# Side-chain choices on the binding face of a minibinder

The starting design is a 74-residue minibinder that lays a four-stranded sheet against its target, a virulence factor domain-containing protein from the Terrabacteria group. All structures and binding effects described here are computed, and none has been measured.

Target sequence: MAQARIMYWKEIPVQVQARDDQGVVSRQLDERFQQGVDAISMLDGSAGSEDYLDAWEWGAFSESDGSAEDSADALAERINSGFPSDFVAKIRDLHRDGRRDPKPGAVDHWIEGG

Starting design: SEEERKKIVREIFEKGLKEYGVNPPGHLKKVSDDFYYIFGKTKDLWFVLRVVFDKNSNVKQASFRVLELEPKNQ

The binder's first two strands cover a largely hydrophobic surface that includes target Met7, Val14, Tyr52, Leu53 and Trp56, with hydrogen bonds to target Gln15 alongside. The third and fourth strands reach target Met42 and a more polar region formed by Gln28, Gln34 and Asp38. Each candidate is made from, and compared with, the working design, meaning the best design so far.

## Asp34His

The predicted change in binding for Asp34His is a decrease. Binder Asp34 sits in the loop between the first two strands and hydrogen bonds to target Gln15. The histidine variant cannot be placed reliably on the target, so its contacts are unknown, but a bulkier ring may be a poor substitute for the short carboxylate. Aspartate stays.

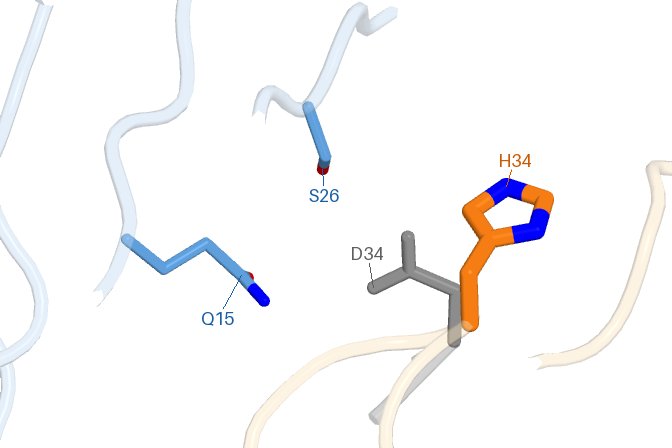
Asp34His is shown with the old side chain in gray, the new one in orange, and target Gln15 and Ser26 in blue. Dashes in these pictures mark polar contacts in a single prediction; the text follows the consensus of the predictions, so the two can differ.

## Arg65Asn

Predicted binding by the Arg65Asn variant resembles that of the working design. Arginine on the binder's fourth strand forms a salt bridge with target Asp38, which the shorter, neutral asparagine scarcely reaches. The bridge seems to add little here, perhaps because pairing the charges only just repays the cost of removing their water. The mutation is set aside.

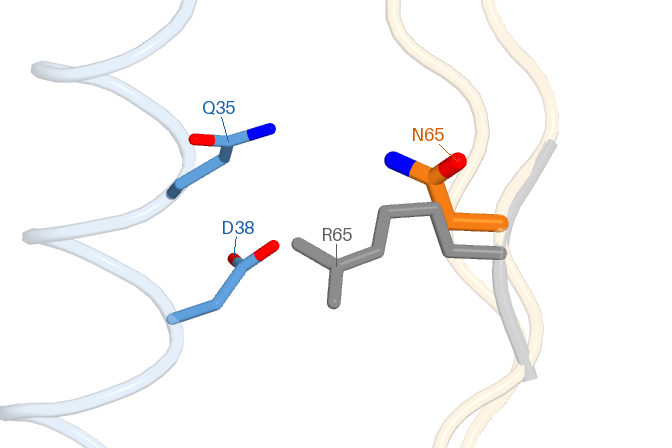
Arg65Asn is shown with target Gln35 and Asp38.

## Phe35Glu

The computed outcome of Phe35Glu for engagement of the target is a loss. Phenylalanine on the binder's second strand rests against target Val14, Gln15 and Trp56. The glutamate variant yields no dependable model of the complex, although exchanging an aromatic ring for a charge plausibly leaves this mostly nonpolar patch poorly covered. Phenylalanine is retained.

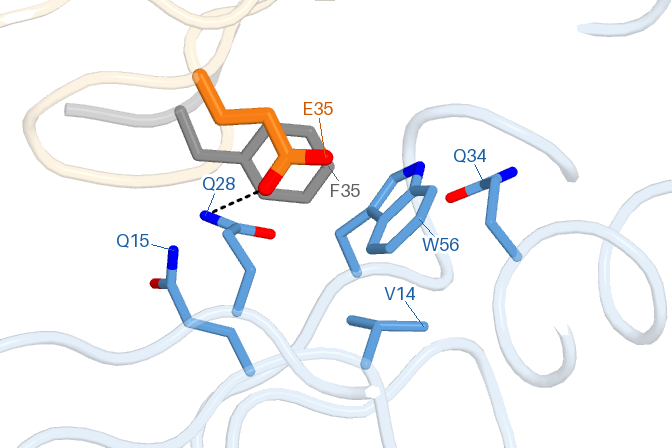
Phe35Glu is shown with target Val14, Gln15, Gln28, Gln34 and Trp56.

## Lys29Tyr

With Lys29Tyr in place, the target is predicted to be engaged about as well as by the working design. Lysine on the binder's first strand lies against target Leu53, and tyrosine extends this contact to target Trp56. Elsewhere, binder Arg50 loses its hydrogen bond to target Gln34. The two changes may offset each other, and lysine stays.

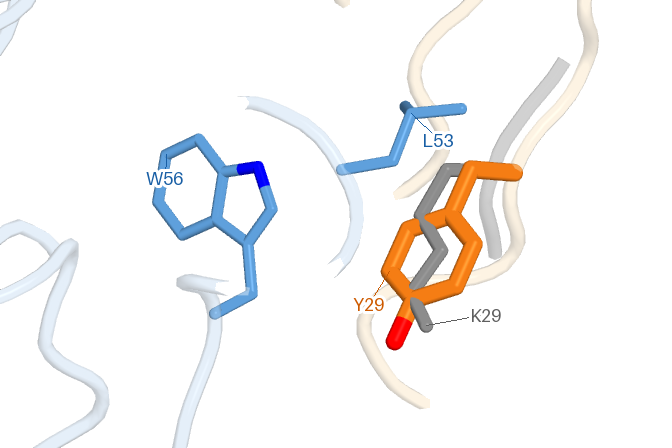
Lys29Tyr is shown with target Leu53 and Trp56.

## Val52Ile

Should Val52Ile be adopted, the target is expected to be held about equally tightly. Both side chains meet target Gln28 from the binder's third strand. Isoleucine shares valine's branch at the beta carbon, a shape that suits strands, and its extra carbon finds no new partner. The working design keeps valine.

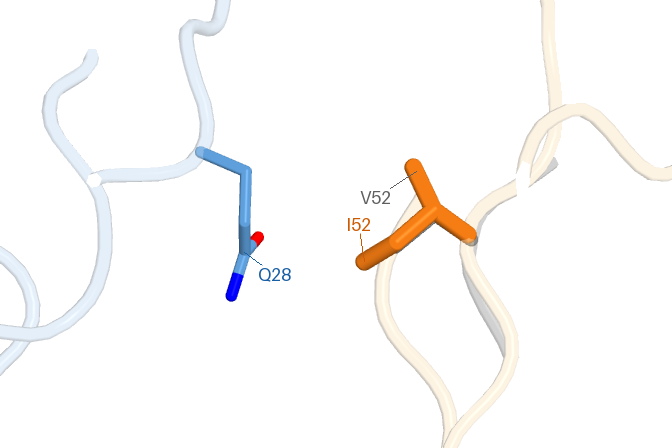
Val52Ile is shown with target Gln28.

## Val31Leu

For Val31Leu, essentially no change in binding is predicted. Valine on the binder's first strand touches target Met7 and Trp56, whereas leucine keeps only Trp56. Binder Lys29 gains a hydrogen bond to the backbone of target Leu53, but binder Phe35 loses contact with target Trp56. The contacts appear to be redistributed without net benefit, so valine remains.

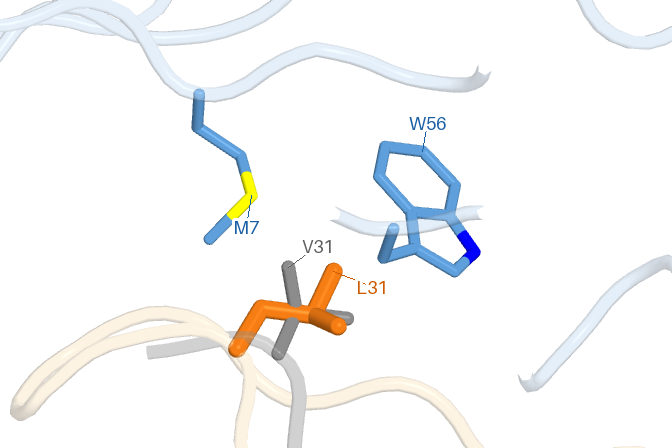
Val31Leu is shown with target Met7 and Trp56.

## Gln61Ser

Modelled binding by the Gln61Ser variant is close to that of the working design. Glutamine on the binder's fourth strand only grazes target Gln28, and serine makes no persistent contact with the target. There is apparently little to lose by shortening this side chain. The mutation is not carried forward.

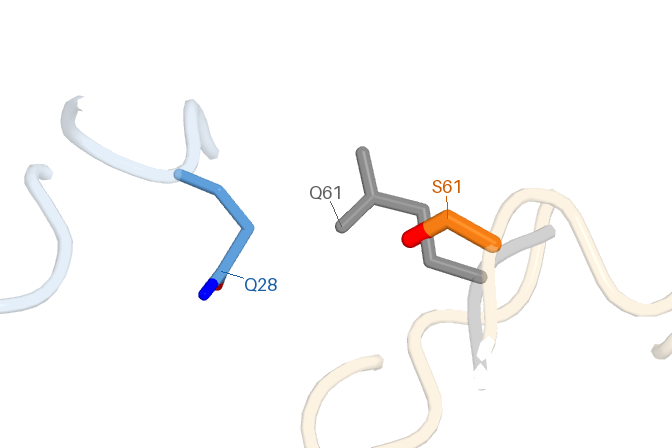
Gln61Ser is shown with target Gln28.

## Leu69Met

Leu69Met leaves predicted engagement of the target about the same. From a binder loop beyond the fourth strand, leucine and methionine alike just brush target Met42. The position is probably too peripheral for a more flexible hydrophobic chain to matter, and leucine stays.

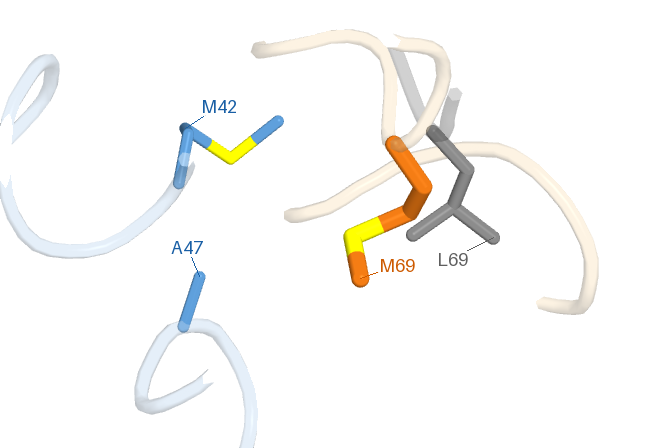
Leu69Met is shown with target Met42 and Ala47.

## Tyr37Val

With Tyr37Val in place, the target is predicted to be engaged far better than by the working design. Tyrosine on the binder's second strand hydrogen bonds to target Tyr52 and presses against both that residue and Trp56. Valine gives up the hydrogen bond, keeps both aromatic neighbors and adds target Leu53.

New contacts also form around it. Binder His27 hydrogen bonds to target Glu50, binder Lys29 bonds to the backbone of target Leu53, and binder Val48 meets target Tyr52. A reasonable inference is that the large ring holds the surfaces apart, while compact, strand-favoring valine lets the sheet settle. This candidate becomes the working design.

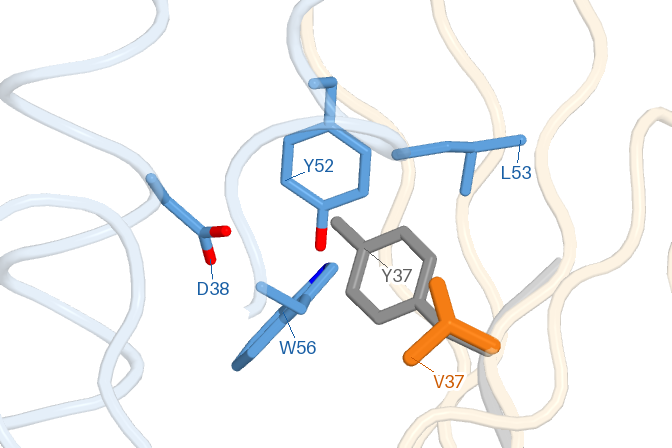
Tyr37Val is shown with target Asp38, Tyr52, Leu53 and Trp56.

## Leu67Tyr

Should Leu67Tyr be adopted, the target is expected to be held more tightly. Leucine on the binder's fourth strand lies against target Asp38 but offers its carboxylate no polar partner. Tyrosine preserves the contact, adds a hydrogen bond to Asp38 and reaches target Met42. Meanwhile, binder Arg65 moves its salt bridge from target Asp38 to Glu31. A ring tipped with a hydroxyl seems well matched to this partly charged, partly greasy stretch of helix. The mutation joins Tyr37Val in the working design.

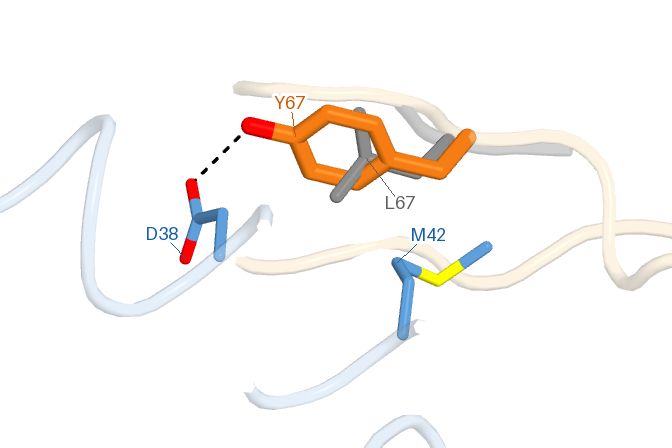
Leu67Tyr is shown with target Asp38 and Met42.

## Val31Ile

The computed change in binding for Val31Ile is negligible. Isoleucine on the first strand touches target Met7 and Trp56 just as valine does, while binder Val37 shifts from target Tyr52 toward Leu53. Together with the earlier leucine candidate, this suggests that the site accepts a larger aliphatic group without rewarding it. Valine is kept.

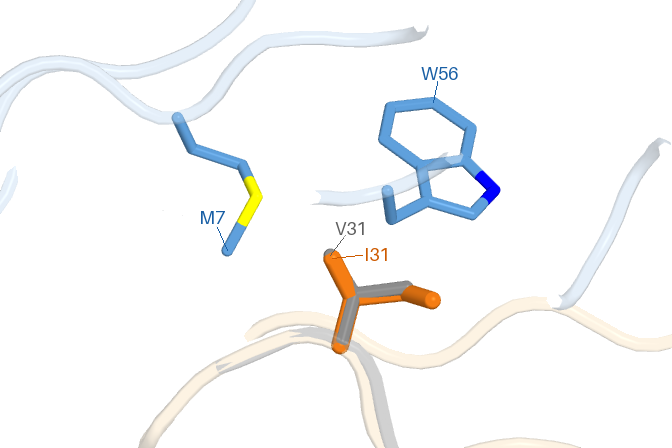
Val31Ile is shown with target Met7 and Trp56.

## Val52Lys

Predicted binding by the Val52Lys variant trails that of the working design. Lysine maintains the third strand's contact with target Gln28 and adds hydrogen bonds to the side chain and backbone of target Ser26. Binder Asp34 also bonds to Ser26, but both it and binder Ser32 let go of target Gln15, and binder Val37 trades target Tyr52 for Leu53. The new bonds may come at the expense of a better arrangement around Gln15. Valine stays.

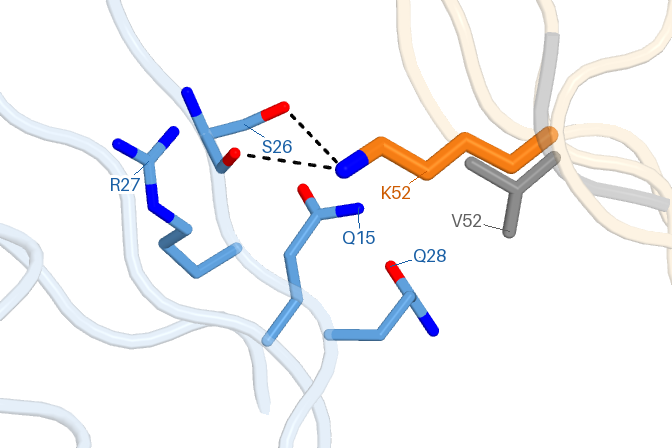
Val52Lys is shown with target Gln15, Ser26, Arg27 and Gln28.

## Val52Leu

The modelled outcome of Val52Leu for engagement of the target is a loss. Leucine still meets target Gln28, and binder Val37 shifts from target Tyr52 to Leu53, as it also does in the neutral Val31Ile candidate. The contacts therefore do not explain the result. Beta branching may matter in this strand, since leucine and lysine lack it, whereas isoleucine has it and is tolerated in the starting design. The working design is unchanged.

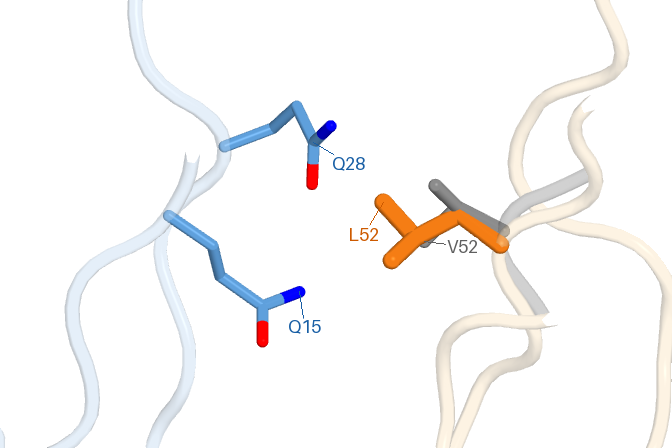
Val52Leu is shown with target Gln15 and Gln28.

## Arg50Ser

With Arg50Ser in place, the target is predicted to be engaged better than by the working design. Arginine on the binder's third strand lies along target Gln34, hydrogen bonds to it and to target Tyr52, and forms a salt bridge with target Asp38. Serine retains only a glancing contact with Gln34.

The neighbors adjust. Binder Phe35 gains contact with target Val14, binder Val37 moves from target Tyr52 to Leu53, and binder Arg65 leaves target Glu31 to rest against Gln34. Confining and dehydrating a long, charged side chain at binder position 50 may cost more than its bonds return. Serine is carried forward alongside Tyr37Val + Leu67Tyr.

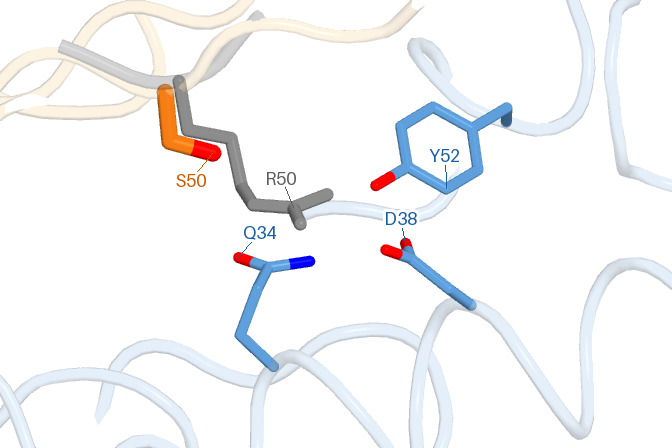
Arg50Ser is shown with target Gln34, Asp38 and Tyr52.

## Leu28Ile

Should Leu28Ile be adopted, the expected hold on the target is about the same. Either isomer on the binder's first strand makes only marginal contact with target Leu53, so moving the branch point probably alters little at the interface. Leucine remains.

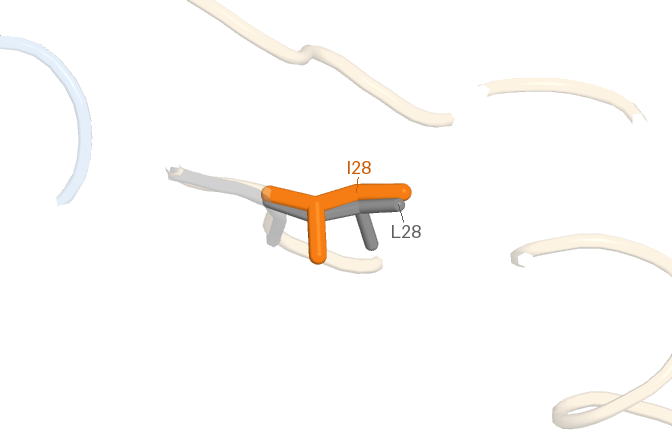
Leu28Ile is shown with no target residue near enough to be drawn.

## Phe35Asp

For Phe35Asp, a decrease in binding is predicted. Aspartate on the second strand hydrogen bonds to target Gln15 but forfeits the ring's packing against target Val14, Gln15 and Trp56. Binder Val31 also loses target Met7, and binder Asp34 loses its bond to Gln15. A new salt bridge from binder Lys29 to target Asp54 evidently fails to compensate. As with glutamate, an acid seems unable to replace the broad nonpolar surface of phenylalanine, which stays.

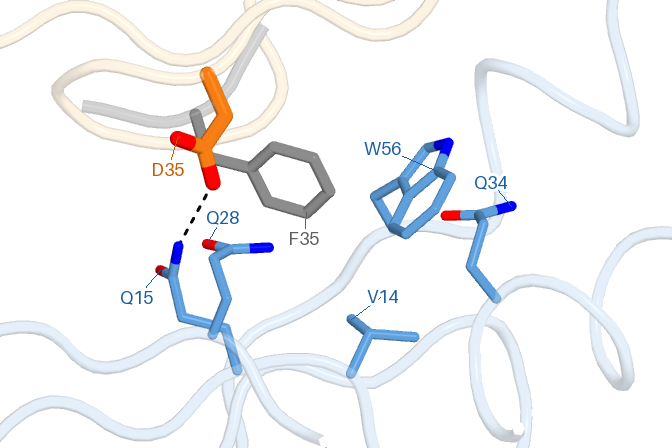
Phe35Asp is shown with target Val14, Gln15, Gln28, Gln34 and Trp56.

## Trp46Phe

Computed binding by the Trp46Phe variant resembles that of the working design. Tryptophan on the binder's third strand covers target Met42, Ala47, Gly48 and Tyr52. Phenylalanine keeps all but Met42, while binder Lys41 loses a hydrogen bond to the backbone of target Gly48. The smaller ring appears sufficient but brings no advantage, so tryptophan is retained.

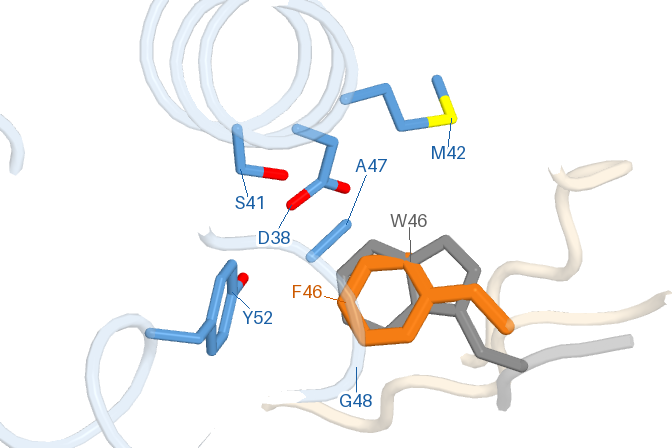
Trp46Phe is shown with target Asp38, Ser41, Met42, Ala47, Gly48 and Tyr52.

## Lys55Leu

The predicted outcome of Lys55Leu for engagement of the target is no appreciable change. Lysine in the loop after the binder's third strand skims target Val24, and leucine forms no lasting contact. A hydrophobic group presumably gains nothing where it has no surface to settle on. The mutation is set aside.

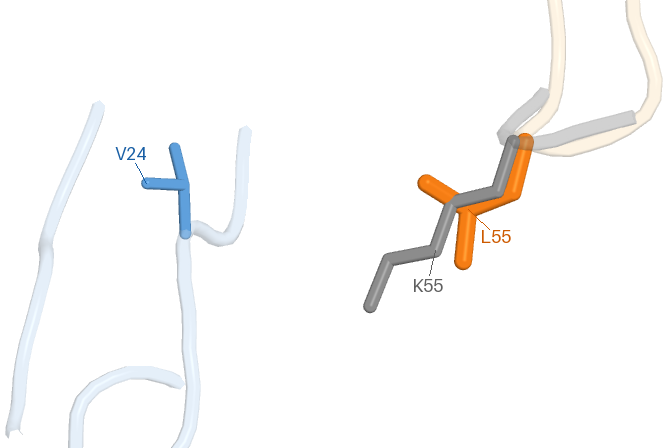
Lys55Leu is shown with target Val24.

## Tyr37Val + Arg50Ser + Leu67Tyr

The best design of the series carries Tyr37Val + Arg50Ser + Leu67Tyr. It is predicted to bind far better than the starting design, and its interface is modelled with confidence.

Final design: SEEERKKIVREIFEKGLKEYGVNPPGHLKKVSDDFYVIFGKTKDLWFVLSVVFDKNSNVKQASFRVYELEPKNQ

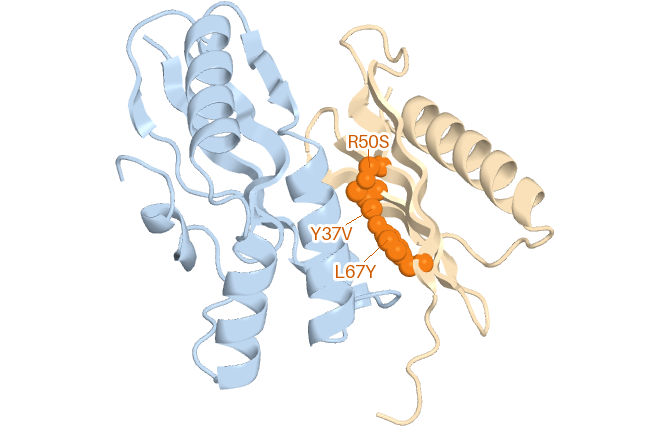
The final complex is shown with the target in pale blue, the binder in pale orange, and the side chains of Tyr37Val + Arg50Ser + Leu67Tyr as orange spheres.

## What this target wants from a binder

The predictions favor a sheet with a closely fitting nonpolar center. Binder position 35 suits phenylalanine against target Val14, Gln15 and Trp56, while position 37 suits compact valine beside target Leu53 and Trp56. Around them, binder position 31 accepts valine, leucine or isoleucine, and position 46 accepts tryptophan or phenylalanine.

Facing the target helix that bears Gln34, Asp38 and Met42, the predictions favor a small serine at binder position 50 and a tyrosine at 67 that can both pack and hydrogen bond. They also favor keeping binder Ser32 and Asp34 paired with target Gln15, and a beta-branched residue at binder position 52 against target Gln28. The substitutions tried at binder positions 28, 55, 61 and 69, on the rim, make little difference.

The binder residues to avoid are acids at 35, histidine at 34, lysine or leucine at 52, and the bulky tyrosine at 37 and arginine at 50. On this surface, a side chain's own hydrogen bonds appear to be a poorer guide to predicted binding than how well it lets its neighbors fit.